Student: What surface does this antibody Fv cover on its target, the cysteine desulfuration protein SufE from Micrococcaceae?

Target: MHEQERLELLLEFSDNLPEPPERYAGHEDEMEQVIECQTPLFLALEFSDDPDPEVTIIISAPPEAPTTRGFAGVLVEGLSGHSASVILGVPDDMPNQLGLTKALTPLRLRGMTALLGRIKRNITSHQA

Starting design: VH: QVQLQESGPGLVKPSETLSLTCTVSGFSGSKNAVHWVRQAPGKGLEWLGVIDYVGVTMYNTPFTSRLTISVDTSKNQFSLKLSSVTAADTAVYYCARITGYGFQHWGQGTLVTVSS VL: EIVLTQSPDFQSVTPKEKVTITCRASQSIGTGLHWYQQKPDQSPKLLIKHGSTLHSGIPSRFSGSGSGTDFTLTINSLEAEDAATYYCQQNLNGLATFGQGTKLEIK

Here is the predicted structure of the unmutated complex.
């Protein structure tokens, strides 16, 4: 039941994952595919005009992959809207620290970890 | 406007390695994932694998022992090598990019013939 | 592996008729099916994405429907330029697969 409750929570995050803003309609080539997520998952970051910018995390994930959408939803809910420095300070193994290891297969967990790493890579690239 | 273009030798001898390059250019940035798809004469489309700009790969199961996909990010060039080829590997080879959920951008394709 | 089976393999068609092509998946893929048109000596061209969404620049005579395992591509008033081979495709779980193709020819 404990593992089942985590899965149900993950599916709620899937349902609540925001769709990309309308301006990405017809401009999907501005998003990058994160192939470690196995399903077609696409990422874009937007930055405020500040030295330590506010980061908006935009993810497109197919509704047919609810666990993938779910872990993307966890990252968006937890990280989007925070400053670059705050996001870079998140441990790389944050999915393990959230106890998601039992709700996700090892391969899905690697996908979530890779997505976090990709977010940090984009932030670092923008700051350079 | 993403553009993809395949290049490489059109003729490869049996048992040797087929080697192709896909060059990506256009409006989008350098953060590309490039897929390889082939089509034998008169046959359908067959997905081979994918690589992204950081070098992460995924291969279709039948090709895991013979296929190597690599990237030179400084040139936006993505390479395919298929070892130990036979006549069954004769095909038009495409590189392609997914945007949204479908393969929206395709190269023009290059025919590779495996023959003595 | 998810196998996609198209029907028919071949169809001889008359301009202005309604044409229907089907694609059946070996397991449920939700709405994660895409349709392509390929003319001789050309690259495939995306028509329909995600079951029913018309790709930008594609004429409205093309439509897609279905979910789960059964999908349909419809051309409501065939034009001569629509003679081509049509493929369905899915990439749920990261491994892309294509249907075997449906060739349309003008009578």
């Amino acid at each position: 039941m404990h593992e089942q409750e985590r899965l149900e929570l993950l599916l709620e995050f899937s349902d609540n994952l925001p769709e990309p803003p309308e301006r990405y309609a017809g401009h999907e080539d501005e998003m990058e595919q994160v192939i470690e997520c196995q399903t077609p998952l696409f990422l874009a970051l937007e930055f405020s005009d500040d030295p330590d910018p506010e980061v908006t995390i935009i993810i497109s994930a197919p509704p047919e992959a609810p666990t993938t959408r779910g872990f993307a939803g966890v990252l968006v809910e937890g990280l989007s809207g925070h400053s670059a420095s705050v996001i870079l300070g998140v441990p790389d193994d944050m999915p393990n620290q959230l106890g998601l290891t039992k709700a996700l297969t090892p391969l899905r967990l690697r996908g979530m970890t890779a997505l976090l790493g990709r977010i940090k890579r984009n932030i670092t690239s923008h700051q350079a | 406007q993403v553009q993809l273009q395949e290049s490489g030798p059109g003729l490869v001898k049996p048992s040797e390695t087929l080697s192709l390059t896909c060059t990506v250019s256009g409006f989008s940035g350098s953060k590309n994932a490039v897929h390889w798809v082939r089509q034998a004469p008169g046959k359908g489309l067959e997905w081979l694998g994918v690589i992204d700009y950081v070098g992460v790969t995924m291969y279709n199961t039948p090709f895991t022992s013979r296929l190597t996909i690599s990237v030179d990010t400084s040139k936006n060039q993505f390479s395919l090598k298929l070892s130990s080829v036979t006549a069954a590997d004769t095909a038009v080879y495409y590189c392609a990019r997914i945007t949204g959920y479908g393969f929206q951008h395709w190269g023009q394709g290059t025919l590779v013939t495996v023959s003595s | 592996e998810i196998v996609l089976t198209q029907s028919p393999d071949f169809q001889s068609v008359t301009p202005k008729e309604k044409v229907t092509i089907t694609c059946r998946a070996s397991q449920s893929i939700g709405t994660g099916l895409h349709w392509y048109q390929q003319k001789p000596d050309q690259s495939p061209k995306l028509l329909i994405k995600h079951g029913s969404t018309l790709h930008s620049g594609i004429p409205s005579r093309f439509s897609g429907s279905g979910s789960g395992t059964d999908f349909t591509l419809t051309i409501n008033s065939l034009e001569a330029e629509d003679a081509a081979t049509y493929y369905c495709q899915q990439n749920l779980n990261g491994l892309a697969t294509f249907g075997q193709g449906t060739k349309l020819e003008i009578k």

Tutor: It covers loops and helices where the target's acidic D29, E32 and E64 accompany nonpolar I35, P40 and F42 and basic R118 and R121. Numbering is sequential along each chain. All structures and binding outcomes here are computed predictions, not laboratory measurements.

Student: What does the first candidate, light-chain G32A, do?

Tutor: Predicted affinity increases, making it the best design so far. The glycine in CDR-L1 hydrogen-bonds to target E64 through its backbone, whereas alanine rests against E64. Light-chain N91 also meets target P40, though heavy-chain H35 loses its hydrogen bond to target Q33. The added packing may outweigh that loss.

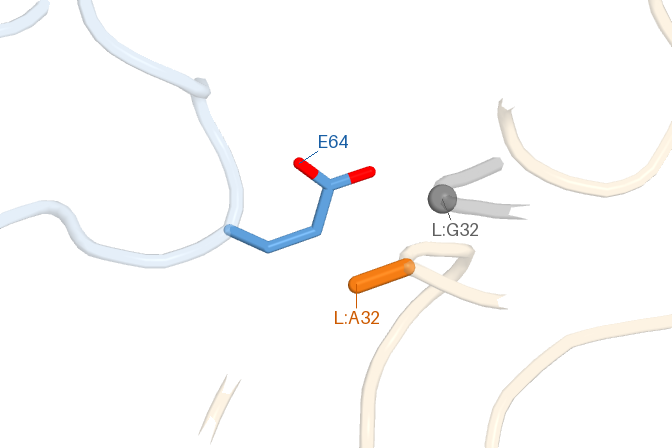
Light-chain G32A beside target E64, with the old residue gray, the new one orange and the target blue. Each close-up shows one of several predicted models, with close polar atoms joined by dashes; only those that persist from model to model count as bonds in the text.

Student: And heavy-chain M58F?

Tutor: The modelled interaction is about as strong, so methionine stays. In CDR-H2 it lies against target E36; the ring reaches target I35 as well, to no evident benefit.

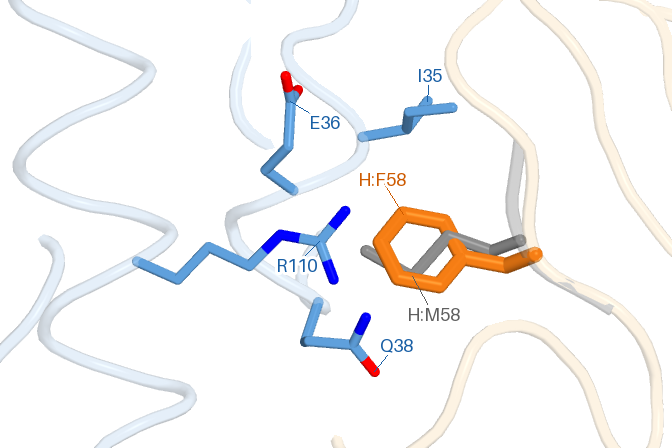
Heavy-chain M58F with target I35, E36, Q38 and R110.

Student: What about heavy-chain G29N, V54L and I98L together?

Tutor: This is a better predicted binder, and all three carry forward. Where glycine had no stable contact, heavy-chain N29 in CDR-H1 hydrogen-bonds to the backbone of target D29 and E30. Heavy-chain L54 leans on target R121 as valine did, and L98 in CDR-H3 sits against target F42, which isoleucine only grazed. Heavy-chain H35 regains its bond too. No substitution can be credited alone.

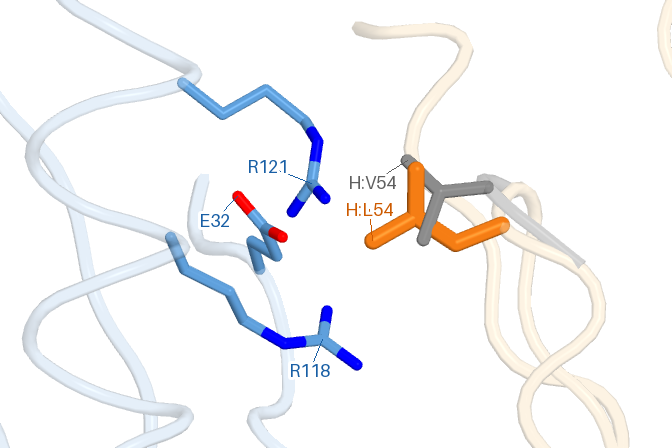
Heavy-chain V54L with target E32, R118 and R121.

Student: How does heavy-chain G100I fare?

Tutor: Predicted affinity holds level, so glycine remains. Isoleucine turns glancing CDR-H3 contacts with target E28 and F42 into packing, but heavy-chain Y101 trades target P62 for E28, perhaps cancelling any gain.

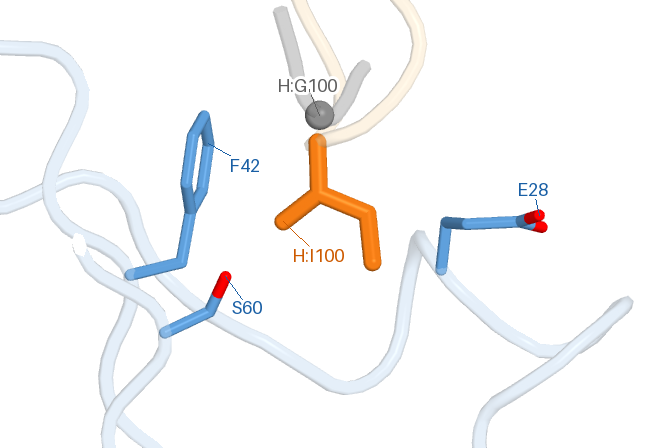
Heavy-chain G100I with target E28, F42 and S60.

Student: Suppose heavy-chain V50W and T99R join light-chain N93E?

Tutor: The modelled interaction gets far weaker, and none is kept. Tryptophan extends valine's contact with target I35 to E36. Arginine replaces threonine's packing on target E28 with hydrogen bonds to the E28 and M31 backbone, and glutamate forms a salt bridge with target R110. But the pose shifts, costing hydrogen bonds to target Q33 and N122. The new contacts may reflect a displaced binder.

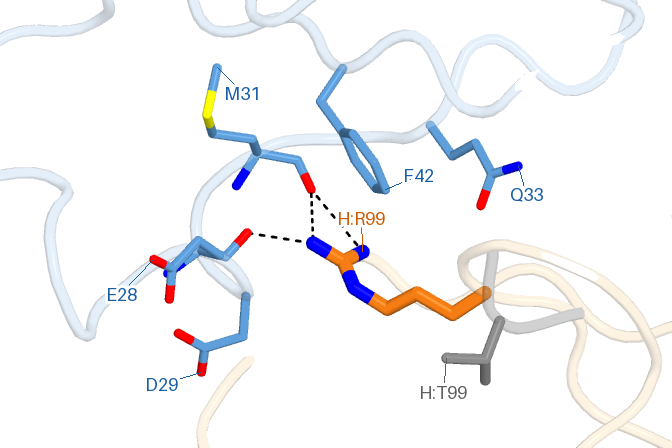
Heavy-chain T99R near target E28, M31 and F42, with the old binder laid onto the new pose.

Student: What comes of heavy-chain A33S?

Tutor: It is an equivalent predicted binder, so alanine stays. Alanine in CDR-H1 only brushes target Q33 and I35, while serine hydrogen-bonds to Q33. That bond may merely repay the cost of stripping water from the hydroxyl.

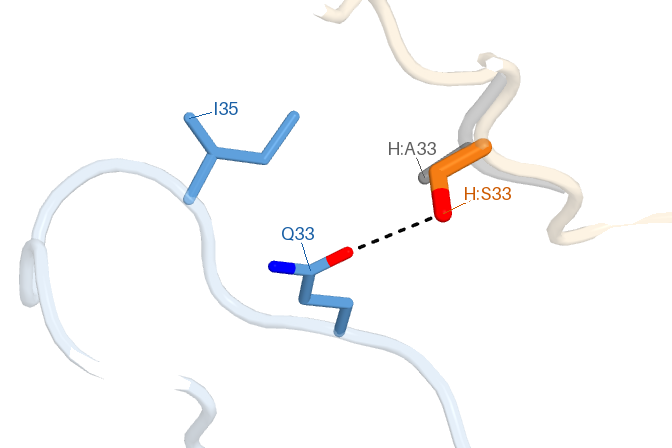
Heavy-chain A33S with target Q33 and I35.

Student: And heavy-chain R97H?

Tutor: Predicted affinity hardly moves, and arginine is retained. Histidine gives up arginine's packing on target D29 and its hydrogen bond to that residue's backbone. Heavy-chain S28 bonds there instead, possibly compensating.

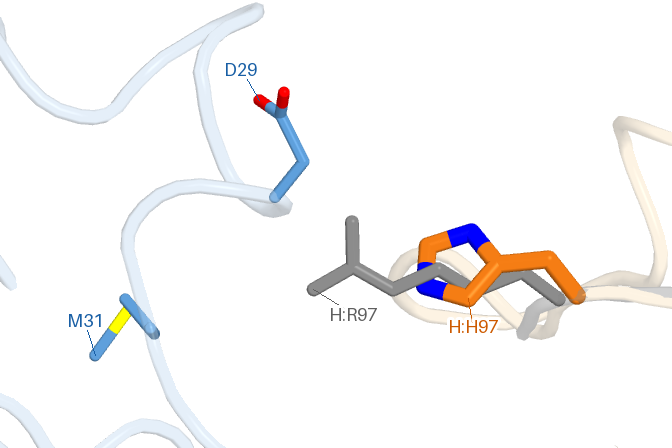
Heavy-chain R97H with target D29 and M31.

Student: What does heavy-chain V50W do alone?

Tutor: It gives a far poorer predicted binder and is dropped. Valine fits against target I35, while the tryptophan variant cannot be placed reliably. The large ring probably lacks room, which could also explain the earlier triple's decline.

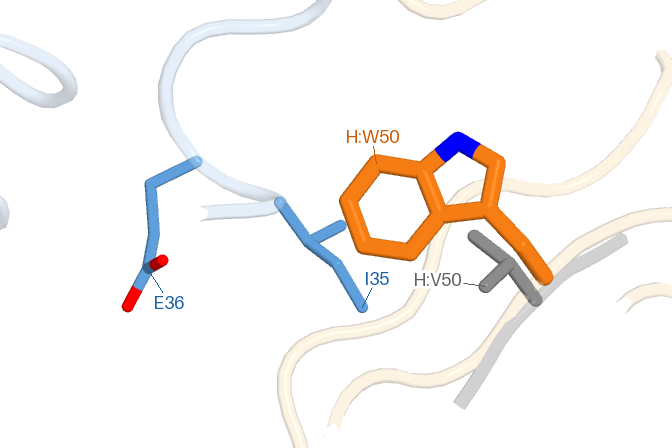
Heavy-chain V50W laid onto the earlier design's pose, with target I35 and E36.

Student: How about heavy-chain Y53T?

Tutor: Predicted affinity decreases sharply, so tyrosine stays. From CDR-H2 it both lies against target E32 and hydrogen-bonds to it. Threonine also has a hydroxyl but holds no contact, presumably being too short. Heavy-chain N29 also loses its bond to target D29.

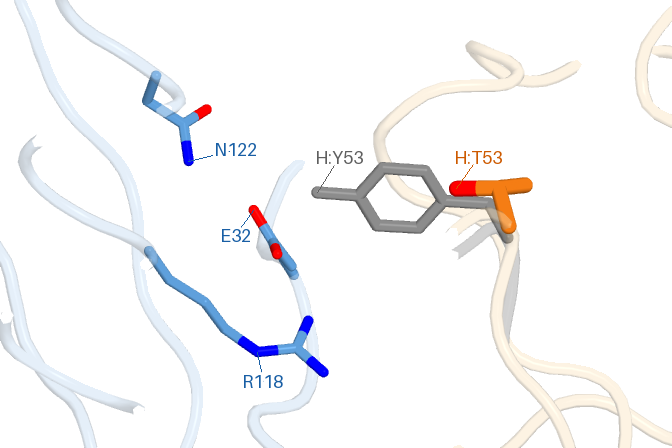
Heavy-chain Y53T with target E32, R118 and N122.

Student: What if heavy-chain A33S and L98M come with light-chain G30K?

Tutor: The modelled interaction is essentially unchanged, so the best design so far stands. Serine again bonds to target Q33, methionine adds target P40 to leucine's contact with F42, and lysine bonds to the backbone of target E64, which glycine scarcely reached. Heavy-chain N29 loses a bond, but the contacts, mostly gains, do not explain the tie.

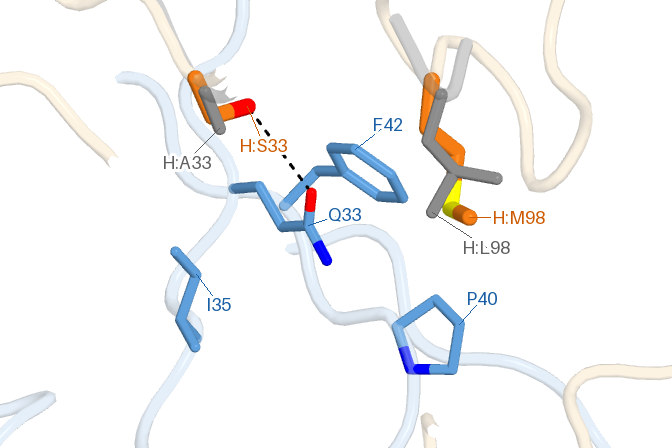
Heavy-chain L98M and A33S with target Q33, I35, P40 and F42.

Student: And heavy-chain S28Y and D52Q with light-chain T31V?

Tutor: That candidate is a much poorer predicted binder, with no dependable pose, and is set aside. Glutamine cannot keep heavy-chain D52's salt bridge to target R118, and valine lacks the hydroxyl that light-chain T31 offers target E64. Tyrosine adds bulk near target D29 and E30. Any of these could be responsible.

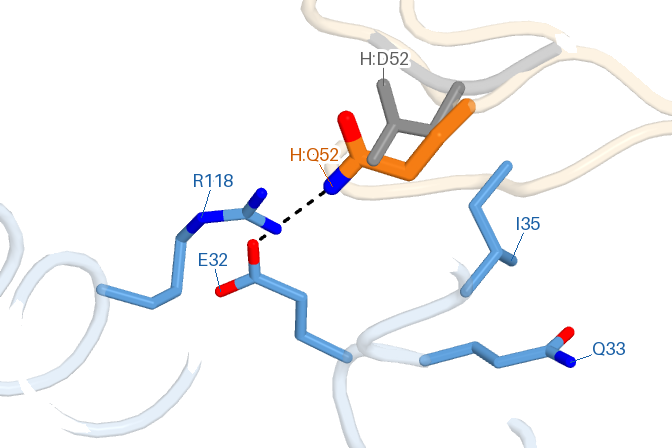
Heavy-chain D52Q with target E32, Q33, I35 and R118.

Student: What follows from heavy-chain N29M with light-chain N91R and N93H?

Tutor: Predicted affinity decreases steeply, and all are discarded. The binder's placement is uncertain, so only the old contacts offer clues. Methionine cannot reproduce asparagine's bonds to the target backbone, and arginine might crowd target P40, where light-chain N91 rests. Light-chain N93 only skims target Q38.

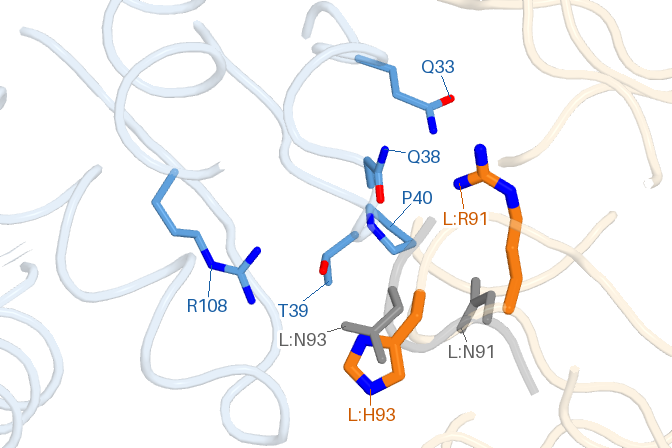
Light-chain N91R and N93H near target Q38, T39 and P40.

Student: How do heavy-chain N32L, A33S and Y101F do?

Tutor: The modelled interaction gets stronger, and this becomes the best design so far. Neither residue at heavy-chain position 32 holds a target contact. Serine bonds to target Q33, and phenylalanine covers target A61 as well as P62, which tyrosine already met. The light-chain L92 backbone gains a hydrogen bond to target T39. Since A33S alone changes little, the other substitutions or the combination probably matter.

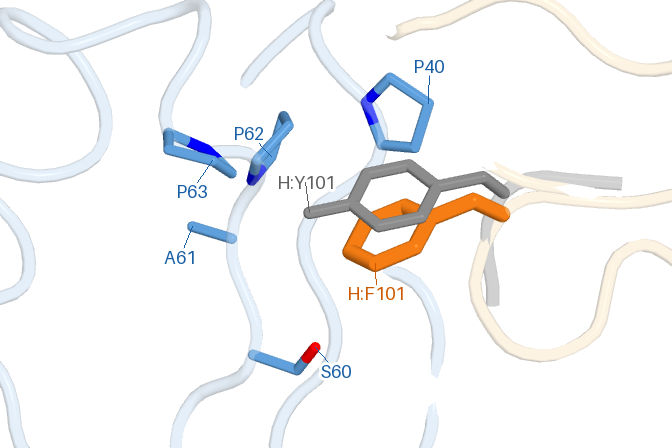
Heavy-chain Y101F near target P40, S60, A61 and P62.

Student: What about heavy-chain N29D, S33N and L98I?

Tutor: Predicted affinity decreases, so none carries forward. Aspartate loses the bond to target E30's backbone, plausibly because it cannot donate a hydrogen bond and faces acidic neighbours. Asparagine loses serine's bond to target Q33, and isoleucine gives up leucine's packing on target P40 and F42. Their shares cannot be separated.

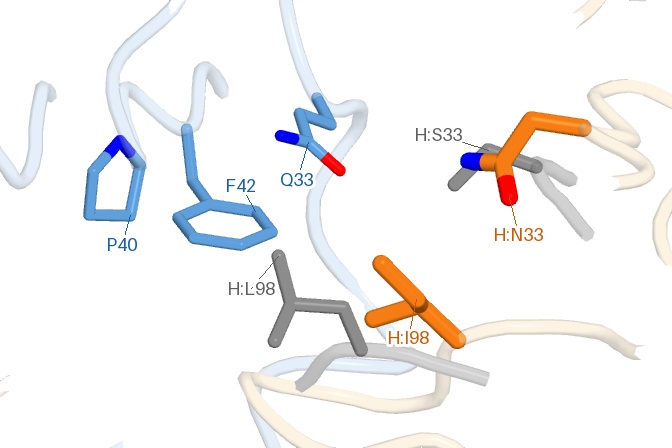
Heavy-chain L98I and S33N with target Q33, P40 and F42.

Student: And heavy-chain Y53L and M58T with light-chain G30S?

Tutor: The modelled interaction gets much weaker, no trustworthy pose emerges, and the candidate is dropped. Leucine cannot make tyrosine's hydrogen bond to target E32, threonine shortens a side chain resting on target I35, and serine replaces a glycine that hardly meets target E64. Y53T makes the lost tyrosine a likely cause, though it is not isolated here.

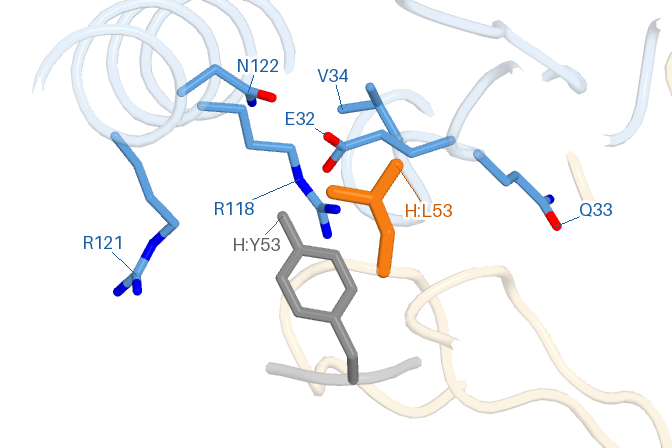
Heavy-chain Y53L laid onto the earlier design's pose, near target E32, R118 and N122.

Student: Which design is best overall?

Tutor: The one with light-chain G32A and heavy-chain G29N, N32L, A33S, V54L, I98L and Y101F. It is a far better predicted binder than the start, with a confidently modelled interface.

Final design: VH: QVQLQESGPGLVKPSETLSLTCTVSGFSNSKLSVHWVRQAPGKGLEWLGVIDYLGVTMYNTPFTSRLTISVDTSKNQFSLKLSSVTAADTAVYYCARLTGFGFQHWGQGTLVTVSS VL: EIVLTQSPDFQSVTPKEKVTITCRASQSIGTALHWYQQKPDQSPKLLIKHGSTLHSGIPSRFSGSGSGTDFTLTINSLEAEDAATYYCQQNLNGLATFGQGTKLEIK

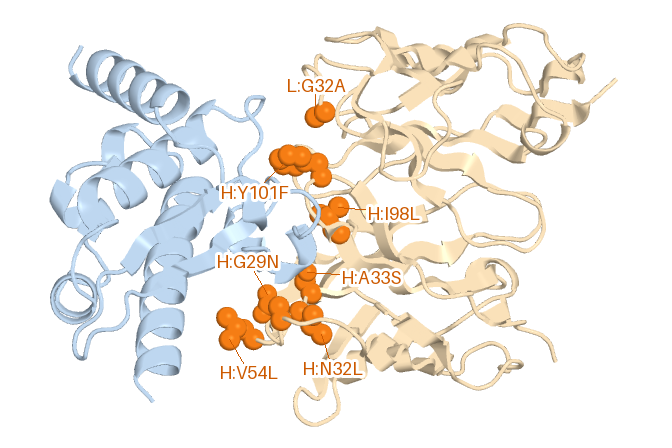
The final complex, with the target pale blue, the binder pale orange and changed side chains as orange spheres.

Student: So what does this target want from a binder?

Tutor: The predictions most clearly favor compact heavy-chain V50 against target I35, heavy-chain Y53 reaching target E32 with ring and hydroxyl, and small light-chain A32 against target E64. Grouped substitutions suggest nonpolar heavy-chain L98 and F101 over target P40, F42, A61 and P62, acidic heavy-chain D52 opposite target R118, and neutral hydrogen-bond donors at heavy-chain 29 and light-chain 31. The predictions argue against a bulky ring at heavy-chain 50, a shorter side chain at heavy-chain 53 and, tentatively, negative charge at heavy-chain 29.